# Tuning a helical minibinder against glyoxalase I

The target was a gammaproteobacterial protein annotated as glyoxalase I, possibly a single domain of it. The binder was a 77-residue miniprotein with four helices.

Target sequence: MKTSDPQENAVKKLLSELEVELRRQNLWESAPPSSHQLSSTEPFCVDTLSLPQWLQWIFIPRIKAIMDGGGVLPSNCEIAPYAEQVLPEVPEYTDRVQNLIEKIDTKLS

Starting binder: MSFAEQRRLFKSNPEAKRAFREFLRLYKRKRKKNPKYTLEDALEEFRERQGDSEEMKQFIEFVERMFEAQLFFLNLQ

Predicted complex (target, then binder):
């Protein structure tokens, strides 16, 4: 039986908050990107996805799957430095998403 | 210069933010036309367009470090 892990609990909470904020900002999509877009091998799928799309369709599901499977969470994700450069170009952007990304990076450091 | 120092330098500098956006636009456009076009190709082409100043060396290093960190994440499956 897997015991409660403070790091994992904090990450789960932050991912839930990130989803809520992406929905509030109308950045959460109802239909997935194409399989071609999702299979990009570039960092952040920078050639096929926006950062909100990458968070929704790649990052959040993958982190949840790792935690559900008892795997080791990644370290040194460094999403926040990239987000600082690209999120200001997104319509409806607020600092709330950036702040959540900063917290997630910290918990995964 | 450490990554943290580079990040701080490029976070609030309007010229650096513009450079990053121009770099991404170049990278995305070239990748769309040629899937074998690499990050290294993009950085070299951007350097050729913008010059080889100390600021450009720091920019190139910052972009490399930022994207290399993400590549480790992608390899975790």
């Amino acid at each position: 039986m897997k015991t409660s892990d403070p790091q994992e609990n904090a990450v789960k909470k932050l991912l839930s908050e990130l989803e809520v904020e992406l929905r509030r900002q109308n950045l959460w999509e109802s239909a997935p990107p194409s399989s071609h877009q999702l299979s990009s091998t570039e960092p952040f799928c920078v050639d096929t996805l926006s950062l909100p799309q990458w968070l929704q369709w790649i990052f959040i599901p993958r982190i949840k799957a790792i935690m559900d499977g008892g795997g080791v969470l990644p370290s040194n994700c460094e999403i926040a430095p990239y987000a600082e450069q690209v999120l200001p170009e997104v319509p409806e952007y607020t600092d709330r998403v950036q702040n959540l990304i900063e917290k997630i990076d910290t918990k995964l450091s | 210069m450490s990554f943290a120092e580079q990040r701080r330098l490029f976070k609030s500098n309007p010229e650096a933010k513009r450079a990053f956006r121009e770099f991404l636009r170049l990278y995305k456009r070239k990748r769309k036309k040629n899937p074998k076009y690499t990050l290294e190709d993009a950085l070299e082409e951007f350097r050729e367009r913008q010059g080889d100043s100390e600021e450009m060396k720091q920019f190139i290093e910052f972009v490399e470090r930022m994207f290399e960190a993400q590549l480790f994440f992608l390899n975790l499956q």

The site spanned helices and loops of the target. Pro43, Phe44, Trp54, Phe59, Pro81 and Tyr82 offered rings to lean against, while Glu42, Asp47, Glu78, Glu84, Glu89 and Glu102 supplied negative charge. All structures and binding effects here are computed estimates, still to be checked by experiment.

Each round mutated the incumbent, the best binder up to that point.

## Round 1: K11G/F20S/Q70Y

With K11G/F20S/Q70Y, predicted affinity decreased sharply. Binder Lys11 had formed a salt bridge with target Glu84, Phe20 had covered target Tyr82, Gln85 and Val86, and Gln70 had met target Pro43, Phe44 and Trp54. The variant could not be placed reliably, and no single mutation could be blamed.

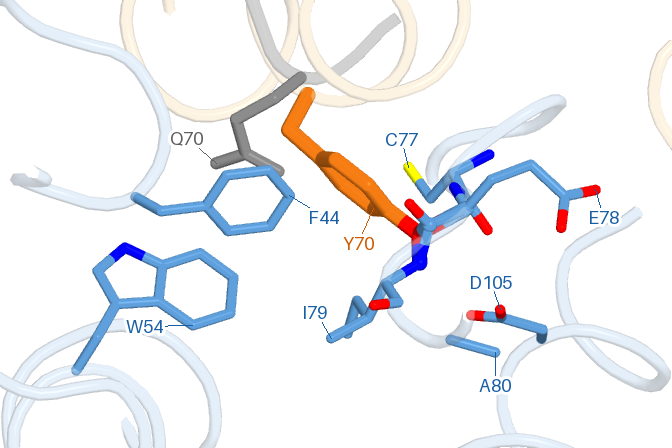
Q70Y, with the old side chain gray, the new one orange, and target residues including Phe44, Trp54 and Glu78 blue. Only one of the repeated predictions is pictured each time, with dashes for its possible hydrogen bonds; only those that persist from model to model count as bonds in the text.

## Round 2: F67E

F67E came out far behind in the prediction. Binder Phe67 had nestled against target Pro43, Phe44 and Tyr82, and with glutamate no dependable binding mode emerged. Burying a charge among those rings was probably too costly.

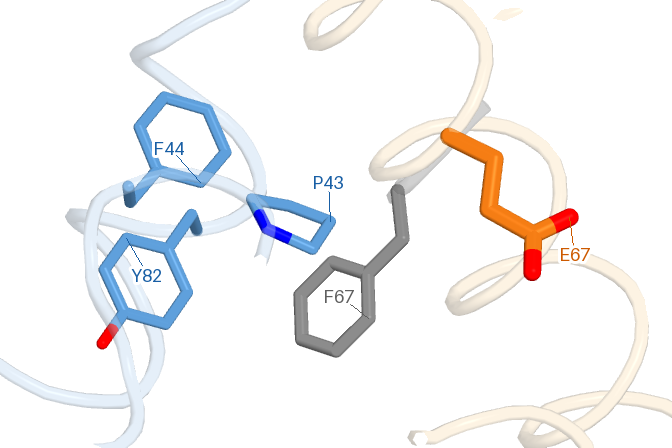
F67E beside target Pro43, Phe44 and Tyr82.

## Round 3: A69R

A69R made the modelled interaction much stronger and became the incumbent. On the binder's fourth helix, Ala69 had simply rested against target Glu78. Arginine formed a salt bridge with that carboxylate, a charge pairing that likely explains the gain.

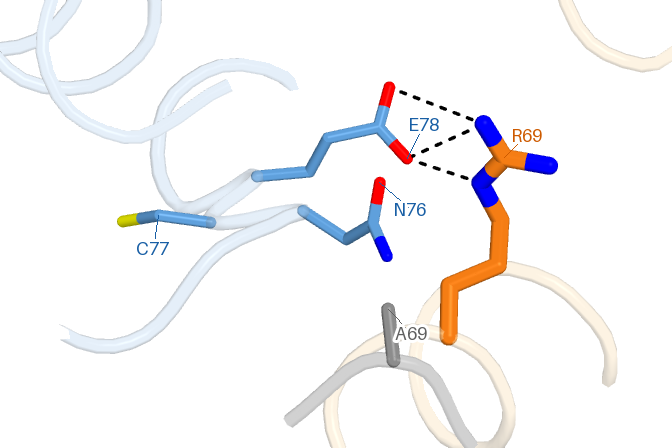
A69R beside target Asn76, Cys77 and Glu78.

## Round 4: L39Y/M66L/F67M

Predicted affinity fell steeply with L39Y/M66L/F67M. Binder Tyr39 added a backbone hydrogen bond to target Glu42, but Leu66 and Met67 both lacked their predecessors' contact with target Tyr82. Losing the ring at binder position 67 is a plausible cause, though it was not isolated here.

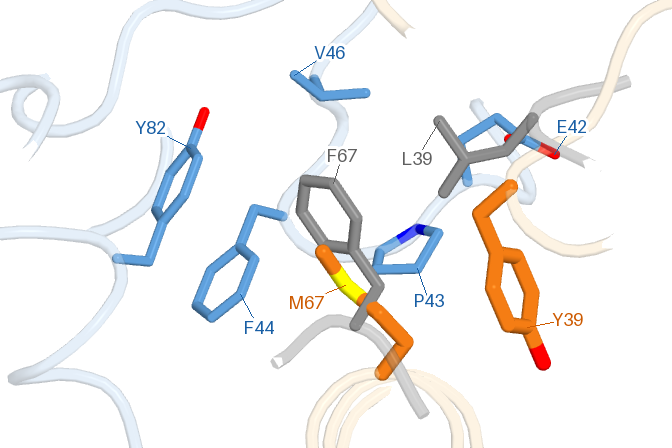
F67M and L39Y near target Glu42, Pro43, Phe44 and Tyr82.

## Round 5: R31K/F72E/L74F

R31K/F72E/L74F finished about level in the prediction, so the incumbent stayed. Binder Lys31 preserved the salt bridges to target Glu42 and Asp47. Glu72 let go of target Pro74, while Phe74 traded the target's loop around Glu42 for its Trp54, Phe59 and Arg62. Gains and losses may have cancelled.

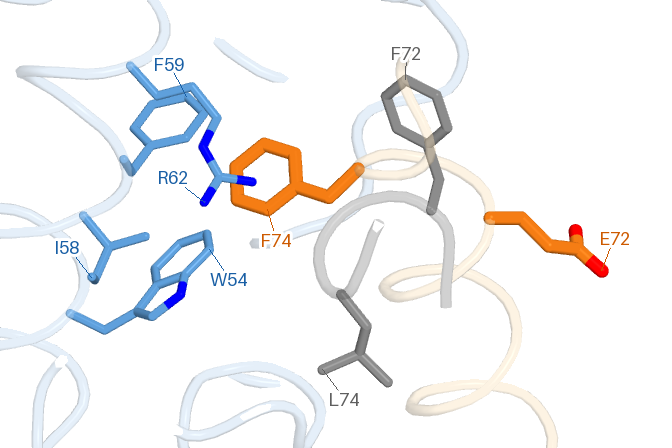
L74F and F72E with target Trp54, Phe59 and Arg62, the old binder laid onto the new pose.

## Round 6: R31K

Alone, R31K left predicted affinity essentially unchanged and was not kept. Like arginine, lysine bridged to target Glu42 and Asp47, suggesting that either positive side chain suits this acidic pair.

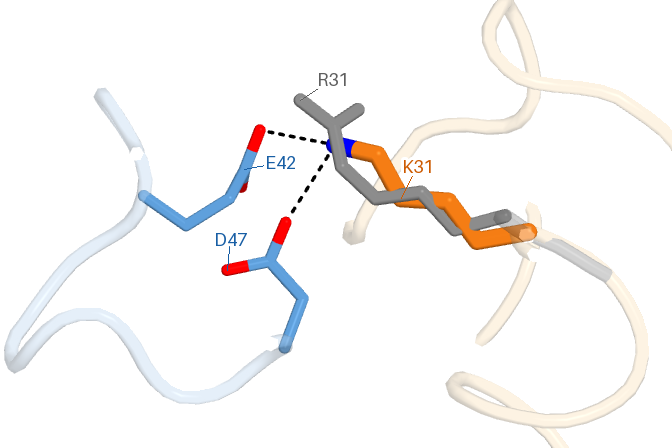
R31K beside target Glu42 and Asp47.

## Round 7: F3M/R7K/F73Y

The modelled interaction got weaker with F3M/R7K/F73Y. On the binder, Met3 lost target Pro81, and position 7 switched its salt bridge from target Glu84 to Glu78. Tyr73 gave up target Trp54, Phe59 and Pro74, lying against Cys77 and Glu78. Reduced hydrophobic contact may have been the cost.

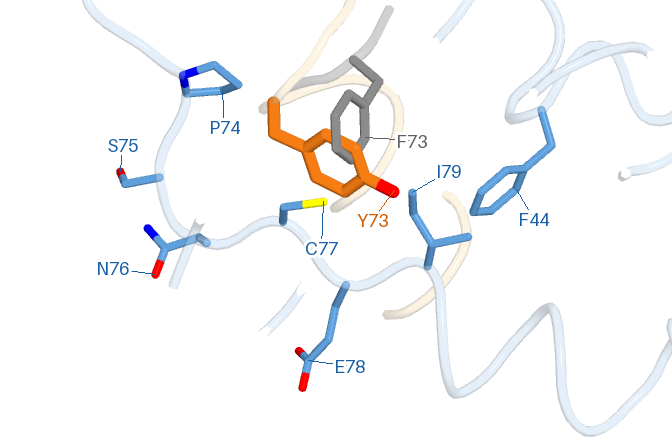
F73Y near target Pro74, Cys77 and Glu78.

## Round 8: R31P/M66T/F67K

R31P/M66T/F67K trailed far behind in the prediction, with no convincing placement on the target. Binder Arg31 had paired with target Glu42 and Asp47, while Met66 and Phe67 had shared target Tyr82. Proline can disrupt a helix, and threonine and lysine are poor substitutes for large hydrophobic groups, so all three were suspects.

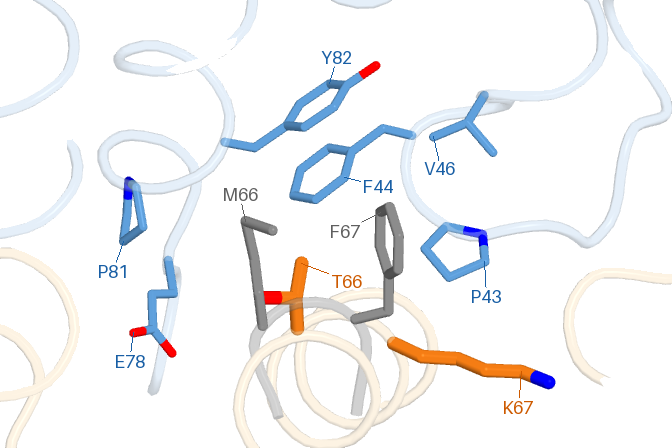
F67K and M66T near target Pro43, Phe44, Pro81 and Tyr82.

## Round 9: R7Q/R21M/L39Q

R7Q/R21M/L39Q greatly decreased predicted affinity. Binder Gln7 reduced the salt bridge with target Glu84 to a hydrogen bond, Met21 lost the bridge to target Glu89, and Gln39 only grazed target Pro43. Removing two positive charges probably hurt against so acidic a surface.

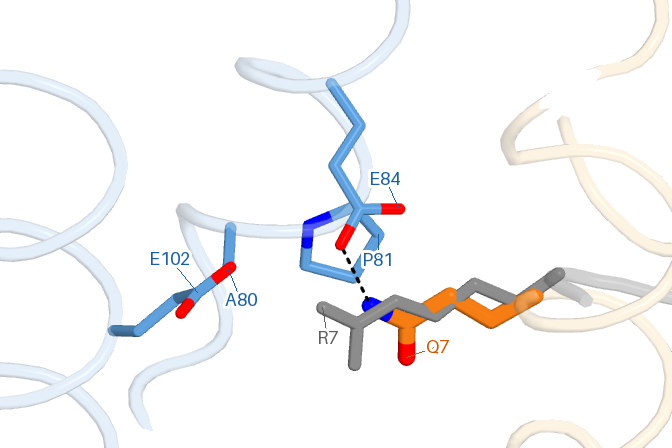
R7Q near target Pro81, Glu84 and Glu102.

## Round 10: R7K/Q70H/L74M

R7K/Q70H/L74M came out ahead in the prediction, and all three joined A69R in the incumbent. Binder Gln70 had touched only target Phe44; histidine hydrogen-bonded to that residue's backbone and also reached target Pro43 and Trp54. A ring with polar nitrogens seems well suited to doing both.

Binder Met74 left the target's Glu42 loop for Trp54 and Arg62. Lys7 bridged to target Glu78 instead of Glu84, which gained hydrogen bonds with binder Ser12. The credit could not be divided among the mutations.

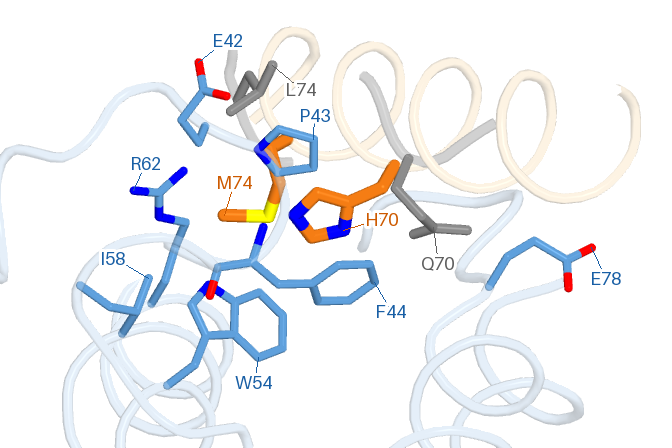
Q70H and L74M near target Pro43, Phe44, Trp54 and Arg62.

## Round 11: F20L/M66I/F73S

After F20L/M66I/F73S, the modelled interaction was much weaker. Binder Leu20 and Ile66 both lost target Tyr82. Where Phe73 had lain across target Phe59, Pro74, Ser75 and Cys77, serine merely brushed target Arg62. The binder shifted, perhaps because two aromatic anchors went at once.

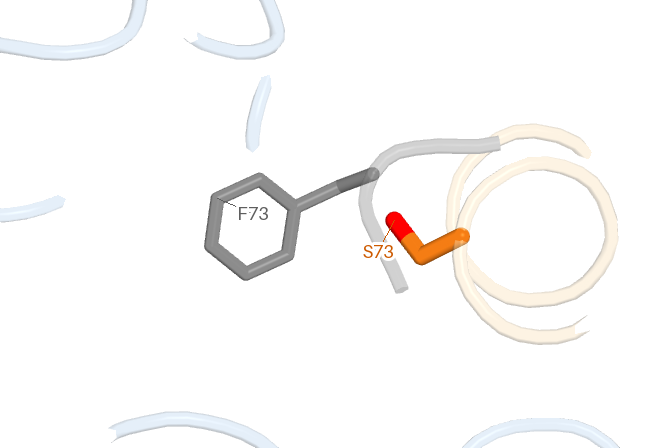
F73S, the old binder laid onto the new pose, with no target residue close enough to draw.

## Round 12: Y27W

Y27W lowered predicted affinity. Binder Tyr27 had hydrogen-bonded to target Glu42 and touched Val46, and tryptophan did neither. Nearby binder Arg31 also lost close packing with target Glu42 and Asp47, suggesting that the larger ring fitted this corner poorly.

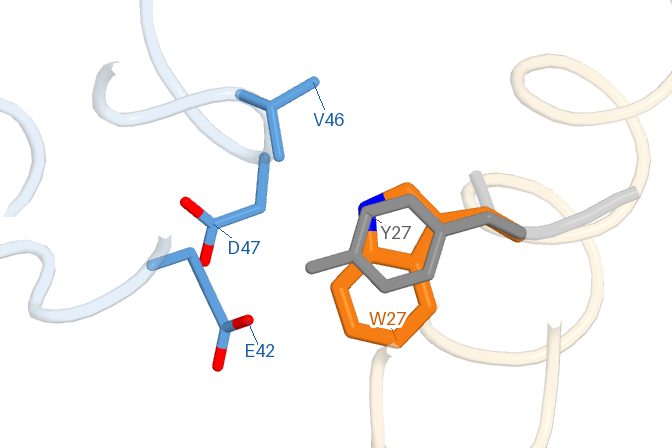
Y27W beside target Glu42, Val46 and Asp47.

## Round 13: F3R/S12A/F20Q

The prediction put F3R/S12A/F20Q far behind and offered no trustworthy complex. Binder Phe3 had touched target Glu78, and Ser12 had hydrogen-bonded to target Glu84. As in round 1, a polar residue replaced binder Phe20, hinting that its ring mattered beside target Tyr82 and Val86.

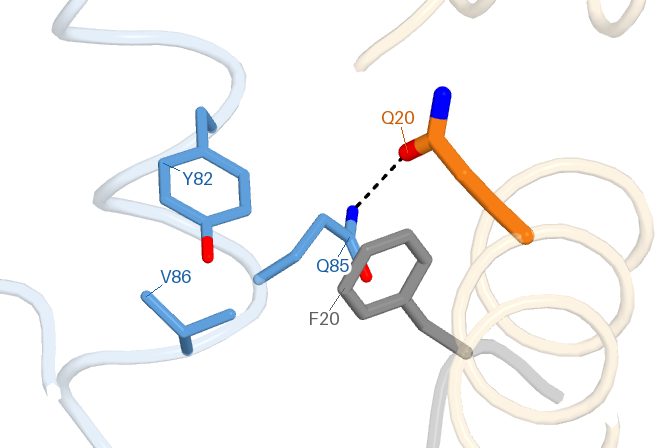
F20Q beside target Tyr82, Gln85 and Val86.

## Round 14: S12H/F62E/H70F

S12H/F62E/H70F brought a large decrease in predicted affinity. Binder His12 and Glu62 lost hold of target Glu84 and Pro81, respectively. Phe70 kept histidine's neighbours, but its all-carbon ring could not hydrogen-bond to the backbone of target Phe44. Any of these losses could have contributed.

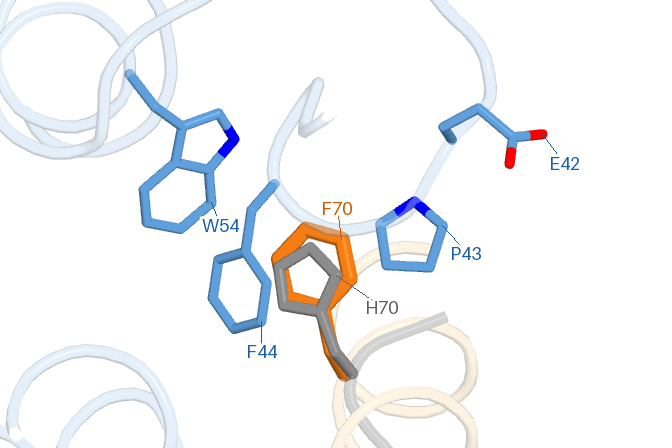
H70F near target Pro43, Phe44 and Trp54.

## Round 15: F20Q/M66I/F73Y

F20Q/M66I/F73Y weakened the modelled interaction severely, leaving the binder's position uncertain. Binder Phe20 and Met66 had both met target Tyr82, and Phe73 had reached target Phe59. These were the positions changed in round 11, and again disturbed hydrophobic packing seems the likely cause.

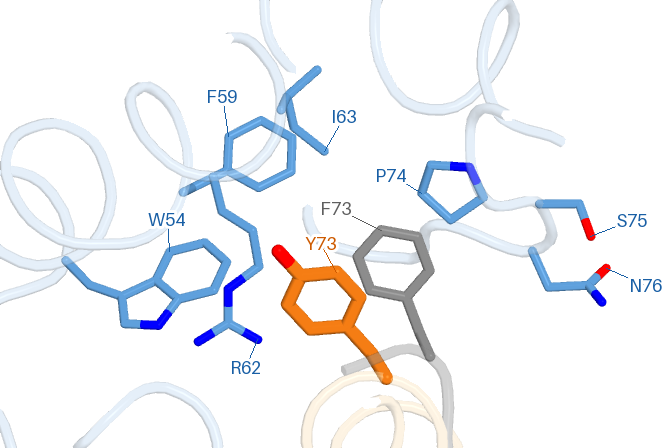
F73Y near target Trp54, Phe59 and Pro74, the variant laid onto the earlier design's pose.

## Round 16: K28F

With K28F, predicted affinity dropped sharply. Binder Lys28 had only skimmed target Val46. Phenylalanine, in a different binding orientation, occupied target Pro43, Phe44 and Tyr82. That had been the patch used by binder Phe67, so the new ring may have encouraged a competing, poorer arrangement.

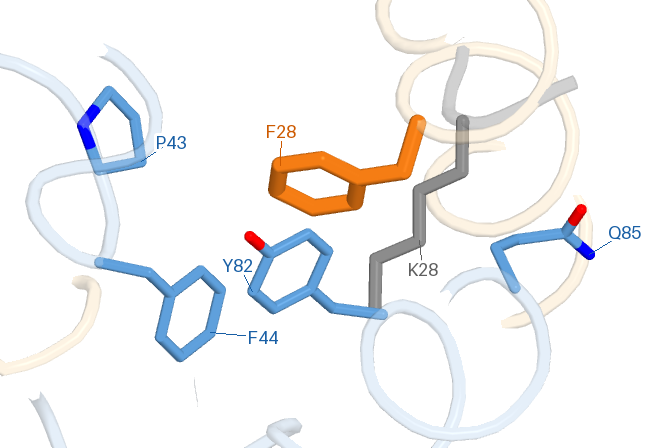
K28F with target Pro43, Phe44 and Tyr82, the old binder laid onto the new pose.

## Round 17: F3Y/M66Y/F73Y

F3Y/M66Y/F73Y landed far behind in the prediction. Each new tyrosine hydrogen-bonded to the side chain or backbone of target Glu78. However, the binder shifted, losing its Lys11 bridge to target Glu102 and its Ser12 backbone bond to target Glu84. The added bonds apparently could not make up for the altered fit.

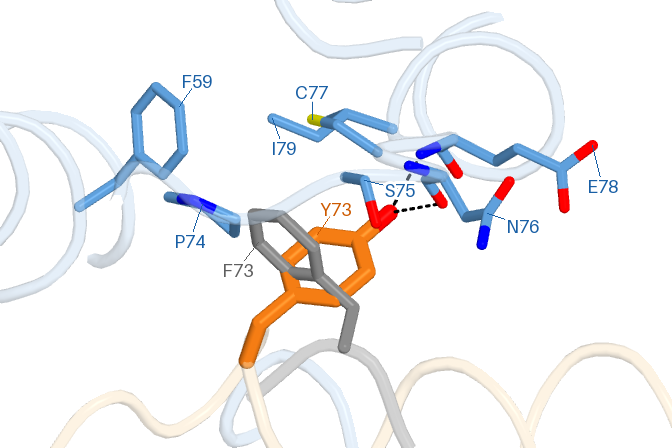
F73Y near target Phe59, Pro74, Cys77 and Glu78.

## Round 18: R31K/L39V/M66L

Predicted affinity increased with R31K/L39V/M66L, which became the incumbent. Binder Lys31 kept the bridge to target Asp47, and Val39 gained a backbone hydrogen bond to target Glu42. Leu66 retained target Pro81 and Tyr82 while adding Glu78. R31K had been neutral in an earlier design, so the other two are likelier contributors, though neither was tested alone.

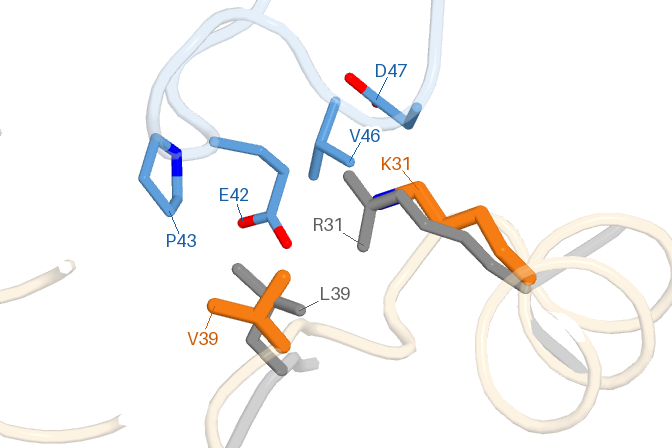
L39V and R31K near target Glu42, Pro43, Val46 and Asp47.

## Round 19: A16L/Y27F/H70N

A16L/Y27F/H70N made the modelled interaction weaker. Binder Leu16 lost alanine's faint contact with target Gln85, and Phe27 lacked the hydroxyl that had bonded to target Glu42. Asn70 kept the hydrogen bond to target Phe44 but no longer reached Trp54. The latter two losses plausibly mattered most.

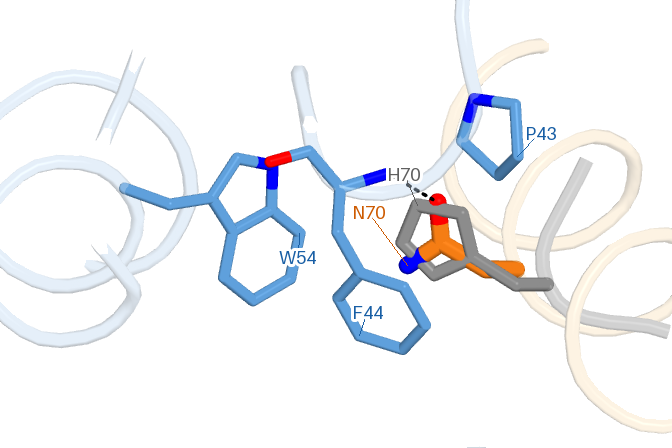
H70N beside target Pro43, Phe44 and Trp54.

## What this target wants from a binder

The best design came from round 18. It carried R7K/R31K/L39V/M66L/A69R/Q70H/L74M and finished far ahead of the start in the prediction, with a confidently modelled interface.

Final binder: MSFAEQKRLFKSNPEAKRAFREFLRLYKRKKKKNPKYTVEDALEEFRERQGDSEEMKQFIEFVERLFERHLFFMNLQ

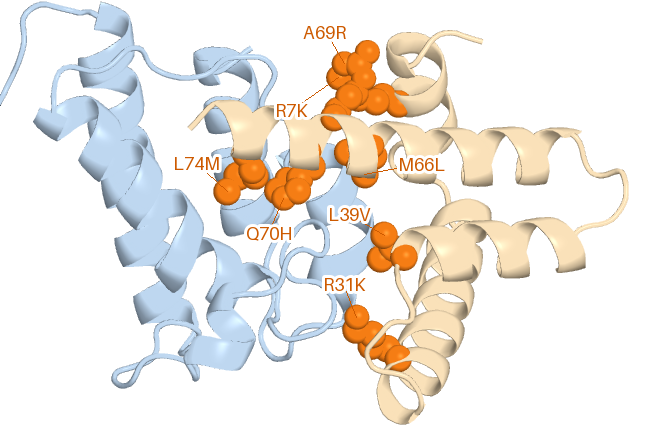
The final complex, with the target pale blue, the binder pale orange, and side chains that differ from the start as orange spheres.

The predictions favor a hydrophobic centre built on three binder phenylalanines: Phe20 against target Tyr82 and Val86, Phe67 against target Pro43, Phe44 and Tyr82, and Phe73 against target Phe59 and Pro74. Every variant replacing one fell behind, although only Phe67 was changed alone. Binder Val39 and Leu66 fitted alongside them.

Around that centre, the predictions favor positive charge facing the target's acids. The clearest case was binder Arg69 with target Glu78, accompanied by Lys7, Lys11, Arg21 and either lysine or arginine at position 31. They also favor rings that both pack and hydrogen-bond, with binder Tyr27 at target Glu42 and binder His70 at target Phe44.

The changes to avoid, going by the models, are charged or polar replacements for the phenylalanines, removal of the surrounding positive charges, tryptophan at binder position 27 and an extra phenylalanine at position 28.